# A minibinder meets a Balneolaceae glyoxalase

Our target is a glyoxalase from Balneolaceae, possibly a single domain of it: MSVKRIVPNIESETPQKSIAFYEEFIGLKIAMDMDWIITFISERNPTSQISVIRHDGSDVPHPDVSIEVDNVDQMFAKAKKQNIKIVYPITDEPWGVRRFFVSDPNGKIINILSHLE

We start from this 75-residue minibinder: KIRIKGGLDESQILNLFDQFASGARRWGKKLGKTEEEIEERFAEFYDLLEEAAADPAVARIVEAKRRRYRRYRRQ

Computed backbone of the complex, before any changes:
């Protein structure tokens, strides 16, 4: 059981305003840019990444952090055993990700996921 | 307009795909797009990801994701 990737998701009403900060000040590069999300990565260490995402106004909170693990089912069983607050049920998403969301002790929404083969 | 950096490895492709796919339909609907327009956006994204792949093996991963998505849409 291991964590493979951690992605902070920064909520912004205007993601494009973040470009100068993350490219010029921090030194990241844009990996993907579209209207509602920009993904910044380190070219030398590509697993170091941040997304900046516009809030869509939905009642379901957007995940603050996405954590990819090698066995999401093992994590889900552990979450149930430890009475971790599950805020989005474990789901096979049509785009080939199996995920669930939990609330951490700080009230942050954590997306725990694995890619399906 | 979607822009994607070239030379992406498998891990980067999977991450970008998850980020796009988790929000693209919701945002399309919120912006008043038709179902046809949303599907065209997905097709464009798959094409761009395939072009961004570092090598043919990584490009095959994009093709597998496209095939999985088409199966889902036919249900």
């Amino acid at each position: 059981m291991s964590v493979k990737r951690i992605v902070p998701n920064i909520e912004s009403e205007t993601p494009q305003k973040s470009i100068a900060f993350y490219e010029e000040f921090i030194g990241l590069k844009i990996a993907m840019d579209m209207d509602w999300i920009i993904t910044f990565i380190s070219e030398r260490n590509p697993t170091s990444q941040i997304s900046v995402i516009r809030h869509d106004g939905s009642d379901v909170p957007h995940p603050d952090v996405s954590i990819e693990v090698d066995n999401v089912d093992q994590m889900f069983a552990k979450a149930k055993k430890q009475n971790i607050k599950i805020v989005y049920p474990i789901t096979d998403e049509p785009w080939g990700v199996r995920r669930f969301f939990v609330s951490d002790p700080n009230g942050k929404i954590i997306n725990i996921l694995s890619h399906l083969e | 307009k979607i822009r994607i950096k070239g030379g992406l490895d498998e891990s980067q492709i999977l991450n970008l795909f998850d980020q796009f796919a988790s929000g693209a339909r919701r945002w399309g609907k919120k912006l008043g797009k038709t179902e046809e327009e949303i599907e065209e956006r997905f097709a464009e994204f798959y094409d761009l990801l395939e072009e961004a792949a570092a090598d043919p093996a990584v490009a095959r991963i994009v093709e597998a994701k496209r095939r999985r998505y088409r199966r889902y849409r036919r249900q």

The site is a stretch of the target's strands, including Met32, Met34, Ile37 and Thr39, bordered by loops carrying Trp36, Asp56 and Trp95. The binder lays its first helix across it, while its N-terminal loop pairs with the target's backbone at Ala31 and Asp33. Its second helix reaches the target's Met32, and its third reaches Pro94.

Every structure here is computed, and every verdict on binding comes from a prediction, not a measurement. Each variant makes one change to the working design, our best so far, and replaces it only by ranking higher.

## The far half of the first helix

We begin with binder Ser22 to Thr. The serine rests against the target's Trp95. This variant ranks lower. Threonine hydrogen-bonds to the target's Arg99 but gives up the tryptophan contact. Its branched side chain may sit less comfortably in the helix, and the new bond evidently does not compensate.

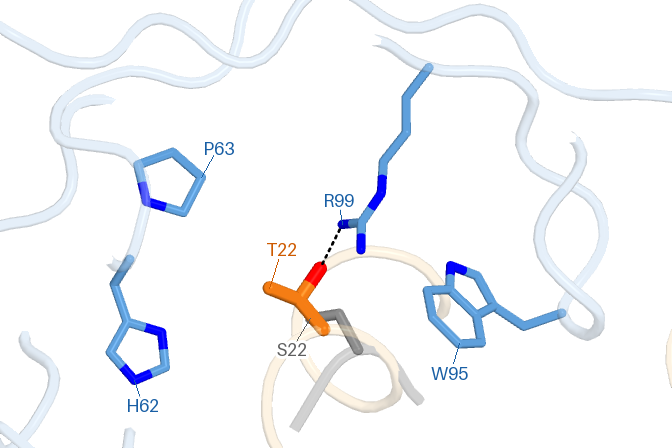
Binder Ser22 to Thr near target Trp95 and Arg99, with the old side chain gray, the new one orange and target residues blue. The close-ups each come from a single predicted structure, whose polar contacts are dashed; the text follows the consensus of the predictions, so the two can differ.

Two turns along, we change binder Lys30 to Glu. The lysine lies against the target's Asp56 and hydrogen-bonds to its backbone. Predicted binding is sharply reduced. The bond is gone, and binder Trp27 loses the target's Arg54, His55 and Asp56. With two negative charges now side by side, repulsion probably loosens this whole corner.

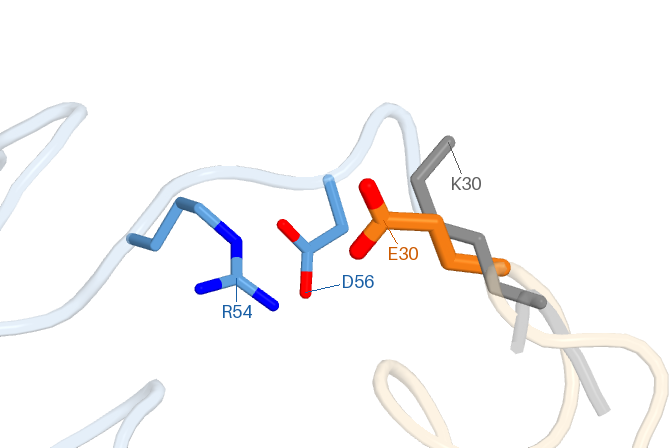
Binder Lys30 to Glu, with target Arg54 and Asp56.

Now take binder Trp27 to Leu. The tryptophan spans the target's Trp36, Arg54, His55 and Asp56. The modelled interface deteriorates. Leucine keeps only Trp36, so being hydrophobic seems insufficient where a broad ring can also reach the neighboring loop.

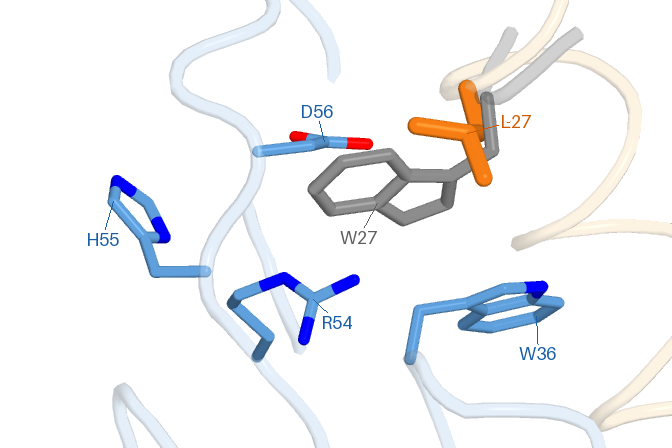
Binder Trp27 to Leu, with target Trp36, Arg54, His55 and Asp56.

Back at the residue bonded to the backbone of target Asp56, we try binder Lys30 to Tyr. It ranks below the working design. Tyrosine still touches the aspartate, but without the hydrogen bond or a positive charge. That suggests contact alone is not enough, although a neutral residue costs less than an acidic one.

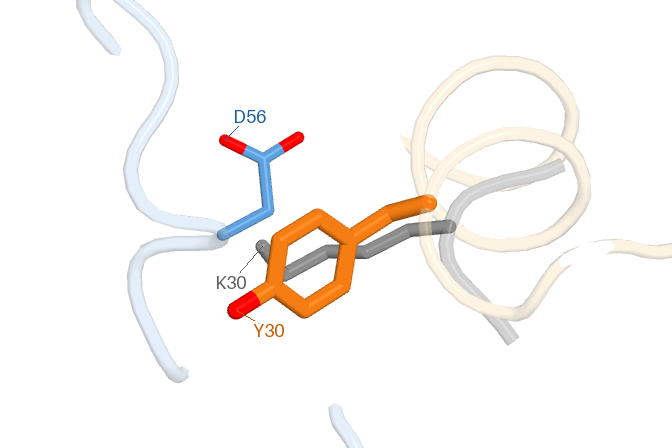
Binder Lys30 to Tyr, beside target Asp56.

Next comes binder Ala24 to Thr, where the alanine only grazes the target's Trp36. Predicted binding is reduced. Threonine brushes the target's Met34 as well, and new backbone-directed hydrogen bonds appear elsewhere, including one from binder Lys65 to target Leu116. The contacts don't explain the loss; threonine's weaker preference for helices might.

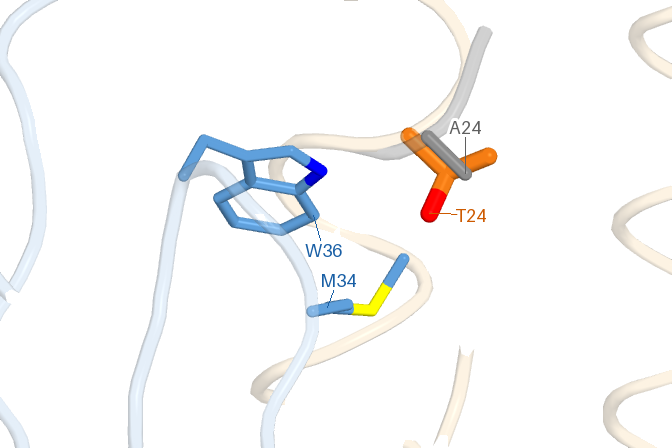
Binder Ala24 to Thr, with target Met34 and Trp36.

## The N-terminus and the first helix

At the tip of the chain we change binder Lys1 to Ser. The lysine makes only glancing contact with the target's Asp33, Met34 and Asp35. The modelled interface improves, and this becomes the working design. Serine is just as peripheral. Binder Lys65 gains the bond to the backbone of target Leu116, but so did the lower-ranking Thr24 variant, so the cause remains unclear.

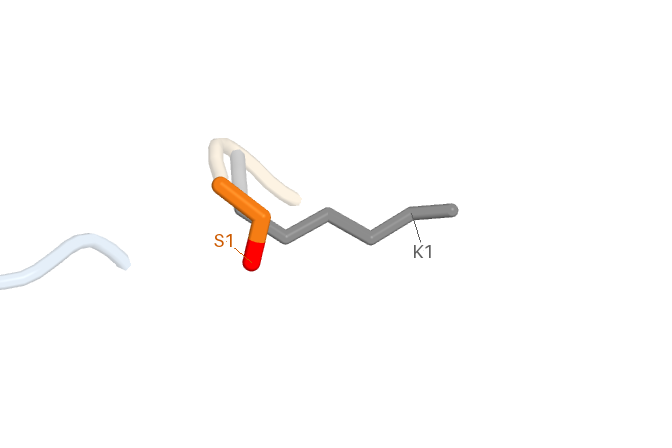
Binder Lys1 to Ser, with no target residue near enough to be drawn.

Returning to the alanine that skims target Trp36, we make binder Ala24 to Gly. The result ranks lower. Glycine skims the same ring, but binder Phe45 loses target Met32, and the Lys65 bond to target Leu116 disappears. Glycine and threonine both form helices less readily than alanine, which could account for both results.

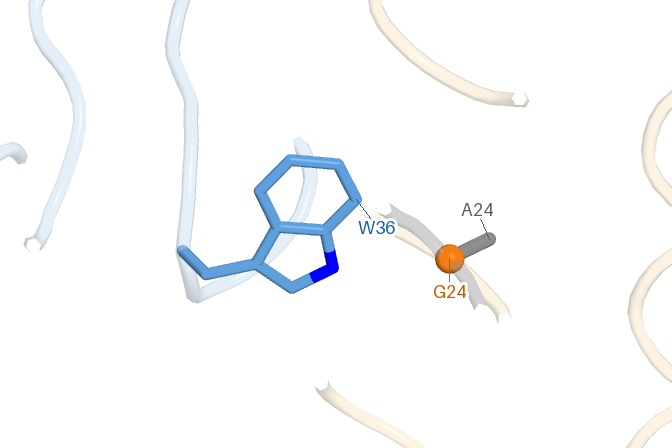
Binder Ala24 to Gly, beside target Trp36.

What about binder Lys30 to Arg, again replacing the lysine that bonds to target Asp56? Predicted binding is essentially unchanged, so we keep lysine. Arginine preserves both the contact and the backbone hydrogen bond. Taken with glutamate and tyrosine, this points to a need for a long, positively charged donor.

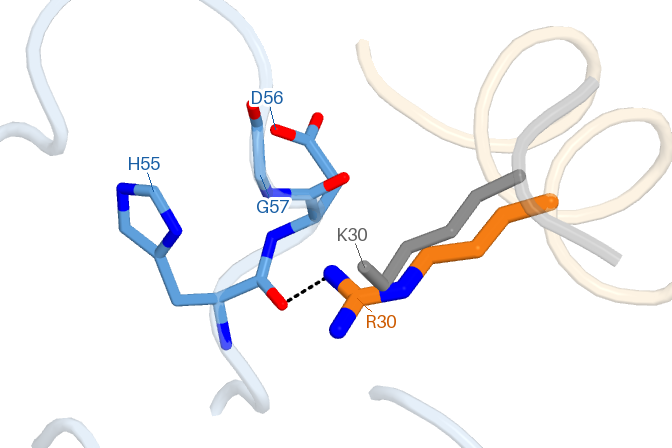
Binder Lys30 to Arg, with target His55, Asp56 and Gly57.

## The second and third helices

In the second helix, we change binder Phe45 to Met. In the working design, the ring leans on the target's Met32 and Met34. This variant ranks higher, and we carry Met45 forward alongside Ser1.

Methionine itself hardly reaches target Met32, but other contacts rearrange. Binder Ile4 now meets that residue, binder Tyr69 meets target Pro94, and binder Ser22 trades target Trp95 for a hydrogen bond to Arg99. Binder Arg68 lets go of target Gly96. Perhaps a slimmer, flexible side chain allows its neighbors to settle better.

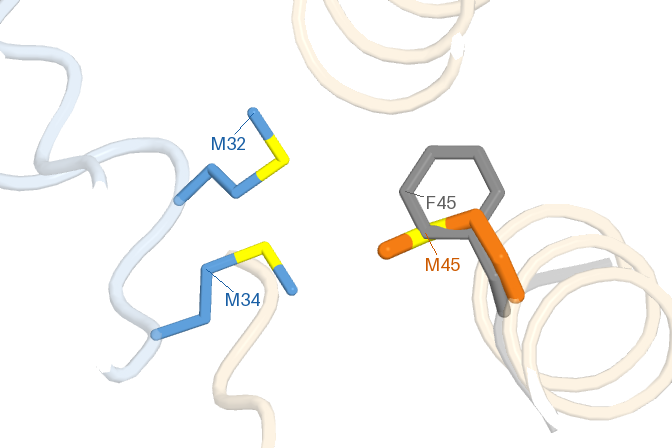
Binder Phe45 to Met, with target Met32 and Met34.

In the third helix we try binder Tyr72 to Trp, where the tyrosine sits against the target's Pro94. Here the modelled interface deteriorates. Tryptophan keeps the proline contact, and the larger ring finds no additional partner. Beyond that, the contacts offer no explanation.

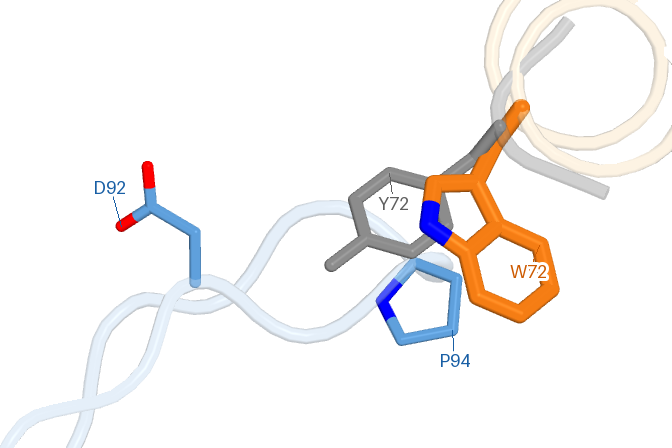
Binder Tyr72 to Trp, with target Asp92 and Pro94.

## The middle of the site and its rim

Consider binder Gln19 to Lys. The glutamine lies over the target's Ile37 and Thr39 and hydrogen-bonds to the threonine. The variant ranks far lower. Lysine keeps Ile37 but leaves Thr39, touching the target's Val7 and bonding to its Asn9 and Ser66. Binder Ser22 also loses its bond to target Arg99. The likely cost is putting a charge in a sheltered spot suited to a neutral amide.

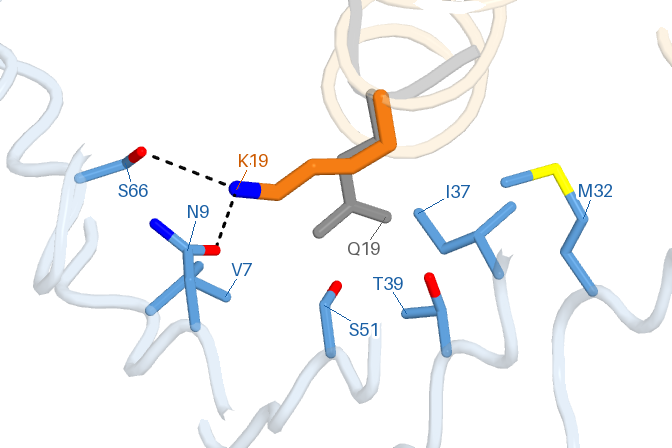
Binder Gln19 to Lys, among target Val7, Asn9, Ile37, Thr39 and Ser66.

One turn away, we change binder Gly23 to His. The glycine has only a faint contact with the target's Trp36. Predicted binding is greatly reduced. Histidine presses against the target's Trp36 and Ile53, while binder Gln19 shifts to target Ser51, losing Ile37 and its bond to Thr39. The glycine probably lets the helix lie close, so added bulk displaces better contacts than it creates.

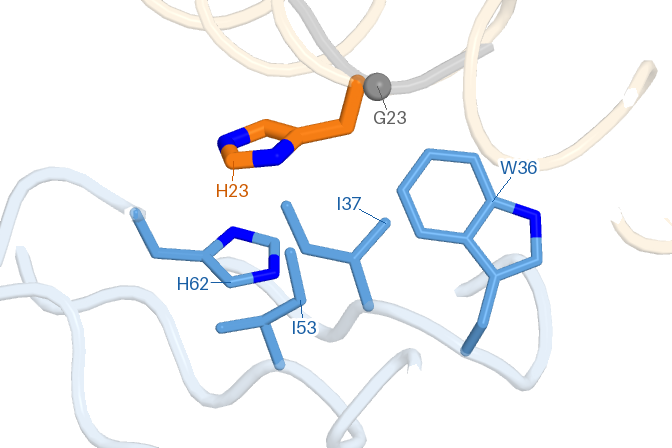
Binder Gly23 to His, with target Trp36, Ile37 and Ile53.

On the rim, we make binder Arg41 to Tyr in the second helix. The arginine just brushes the target's Met34 and Asp35. This one ranks lower, even though tyrosine hydrogen-bonds to target Trp36. Removing a positive charge near the aspartate may outweigh the new bond.

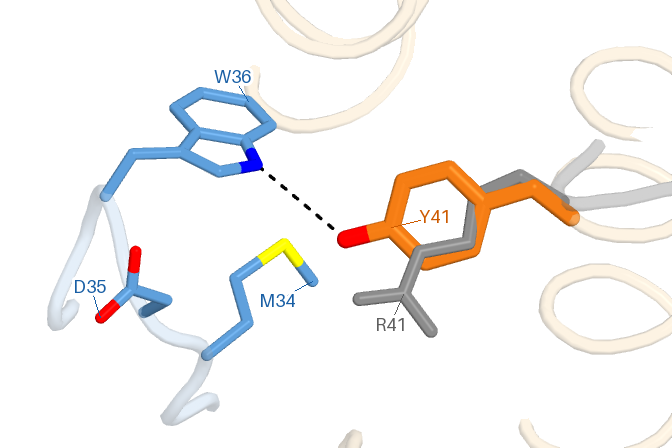
Binder Arg41 to Tyr, with target Met34, Asp35 and Trp36.

Then we have binder Arg26 to Gln. This arginine lies against the target's Asp56 and forms a salt bridge with it. The modelled interface deteriorates badly. Glutamine keeps the contact but cannot supply the charge. Farther away, binder Asp18 loses target Val97 and its bond to Trp95, which suggests that the salt bridge helps position the whole helix.

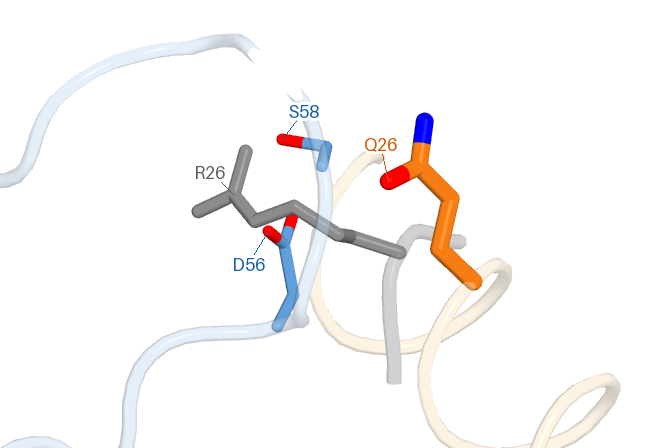
Binder Arg26 to Gln, with target Asp56 and Ser58.

## Around the target's Trp95 and methionines

We turn to binder Asp18 to Asn. The aspartate hydrogen-bonds to the target's Trp95 and touches both that ring and Val97. Predicted binding is much reduced. Asparagine leaves them, bonding to the target's Glu68 and His115 and touching Leu113, while binder Lys30 loses contact with target Asp56. The two side chains are nearly the same size, so the difference is probably chemical: the amide can donate hydrogen bonds, which may draw it to other partners.

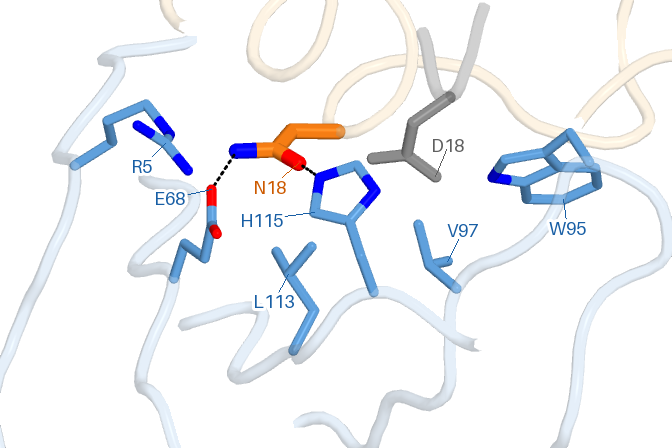
Binder Asp18 to Asn, with target Glu68, Trp95, Val97, Leu113 and His115.

Now we change binder Ala21 to Pro, where the methyl group nestles against the target's Trp95. The working design outranks it. Proline retains that contact, but the binder shifts on the target, and its Ser11 and Asn15 lose their interactions with target Arg5. Proline lacks the backbone NH that a helix uses, so distortion is a plausible cause.

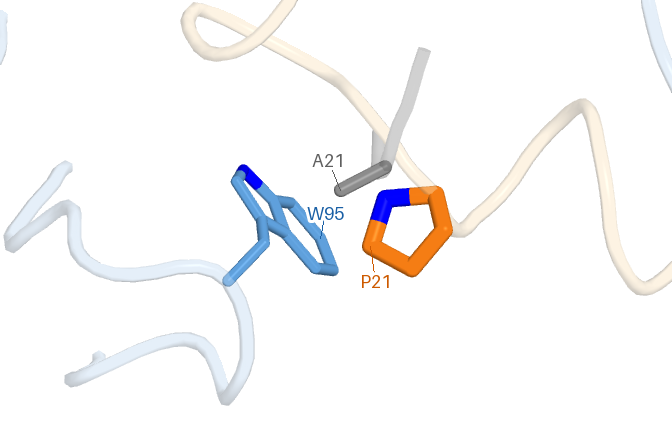
Binder Ala21 to Pro, against target Trp95.

At the same contact with target Trp95, we try binder Ala21 to Leu. It ranks far lower. Leucine also touches the ring, but binder Arg3 loses its salt bridge to target Asp33, and binder Leu16 leaves target Ala31. Leucine suits helices, so crowding is the likelier problem. Both replacements are consistent with a tight space that fits alanine.

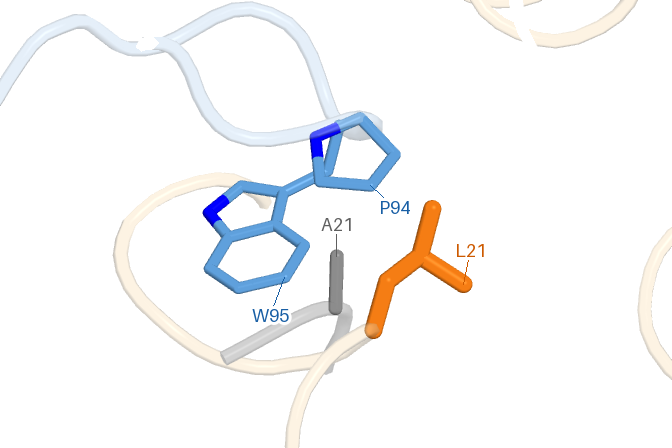
Binder Ala21 to Leu, with target Pro94 and Trp95.

Next door is binder Phe20 to Tyr. The phenylalanine rests on the target's Met32 and Met34. The modelled interface deteriorates markedly. Tyrosine keeps both contacts, though the salt bridge from binder Arg3 to target Asp33 is lost. The added hydroxyl finds no hydrogen-bond partner on the target, and may be costly to bury in this greasy patch.

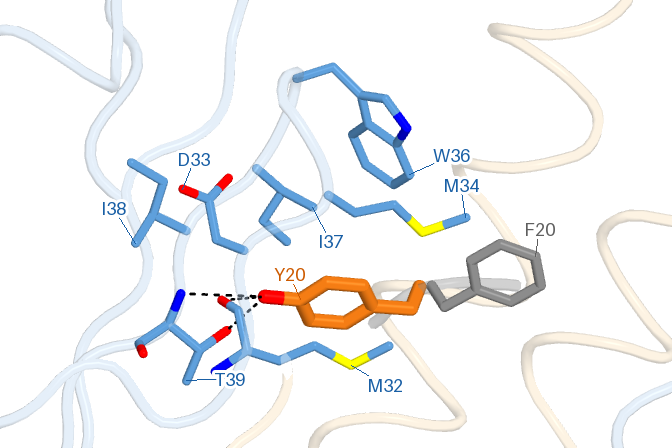
Binder Phe20 to Tyr, with target Met32, Asp33, Met34 and Ile37.

## What this target asks of a binder

The best design overall carries Lys1 to Ser and Phe45 to Met. It ranks higher than the start, and its interface is predicted with confidence: SIRIKGGLDESQILNLFDQFASGARRWGKKLGKTEEEIEERFAEMYDLLEEAAADPAVARIVEAKRRRYRRYRRQ

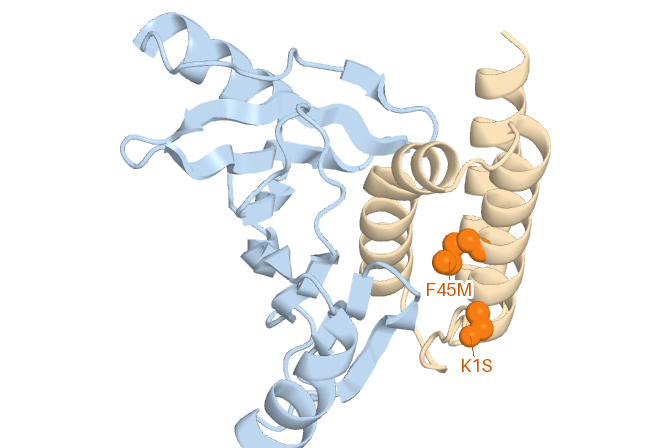
The final complex, with the target pale blue, the binder pale orange and the changed side chains, Ser1 and Met45, as orange spheres.

The predictions favor a first helix that lies close to the target and carries most of the interface. At its center they favor binder Phe20 on the target's methionines, neutral Gln19 bonded to target Thr39, and acidic Asp18 bonded to target Trp95. Around these, the binder does best with small residues: Ala21, Ser22, Gly23 and Ala24.

Near target Asp56, they favor positive charge, with arginine at binder position 26 and lysine or arginine at 30, plus the broad ring of Trp27. The binder's N-terminal backbone pairing with target Ala31 and Asp33 persists in the final model, though no variant tests it directly. Toward the edges, the preferred binder residues are Ser1, Arg41, flexible Met45 and Tyr72.

The predictions disfavor an acid facing target Asp56, bulk at binder positions 21 and 23, poor helix formers at 21 and 24, a positive charge at 19 and a hydroxyl at 20. Above all, they favor preserving the fit of that helix, since a new hydrogen bond often fails to make up for what it displaces.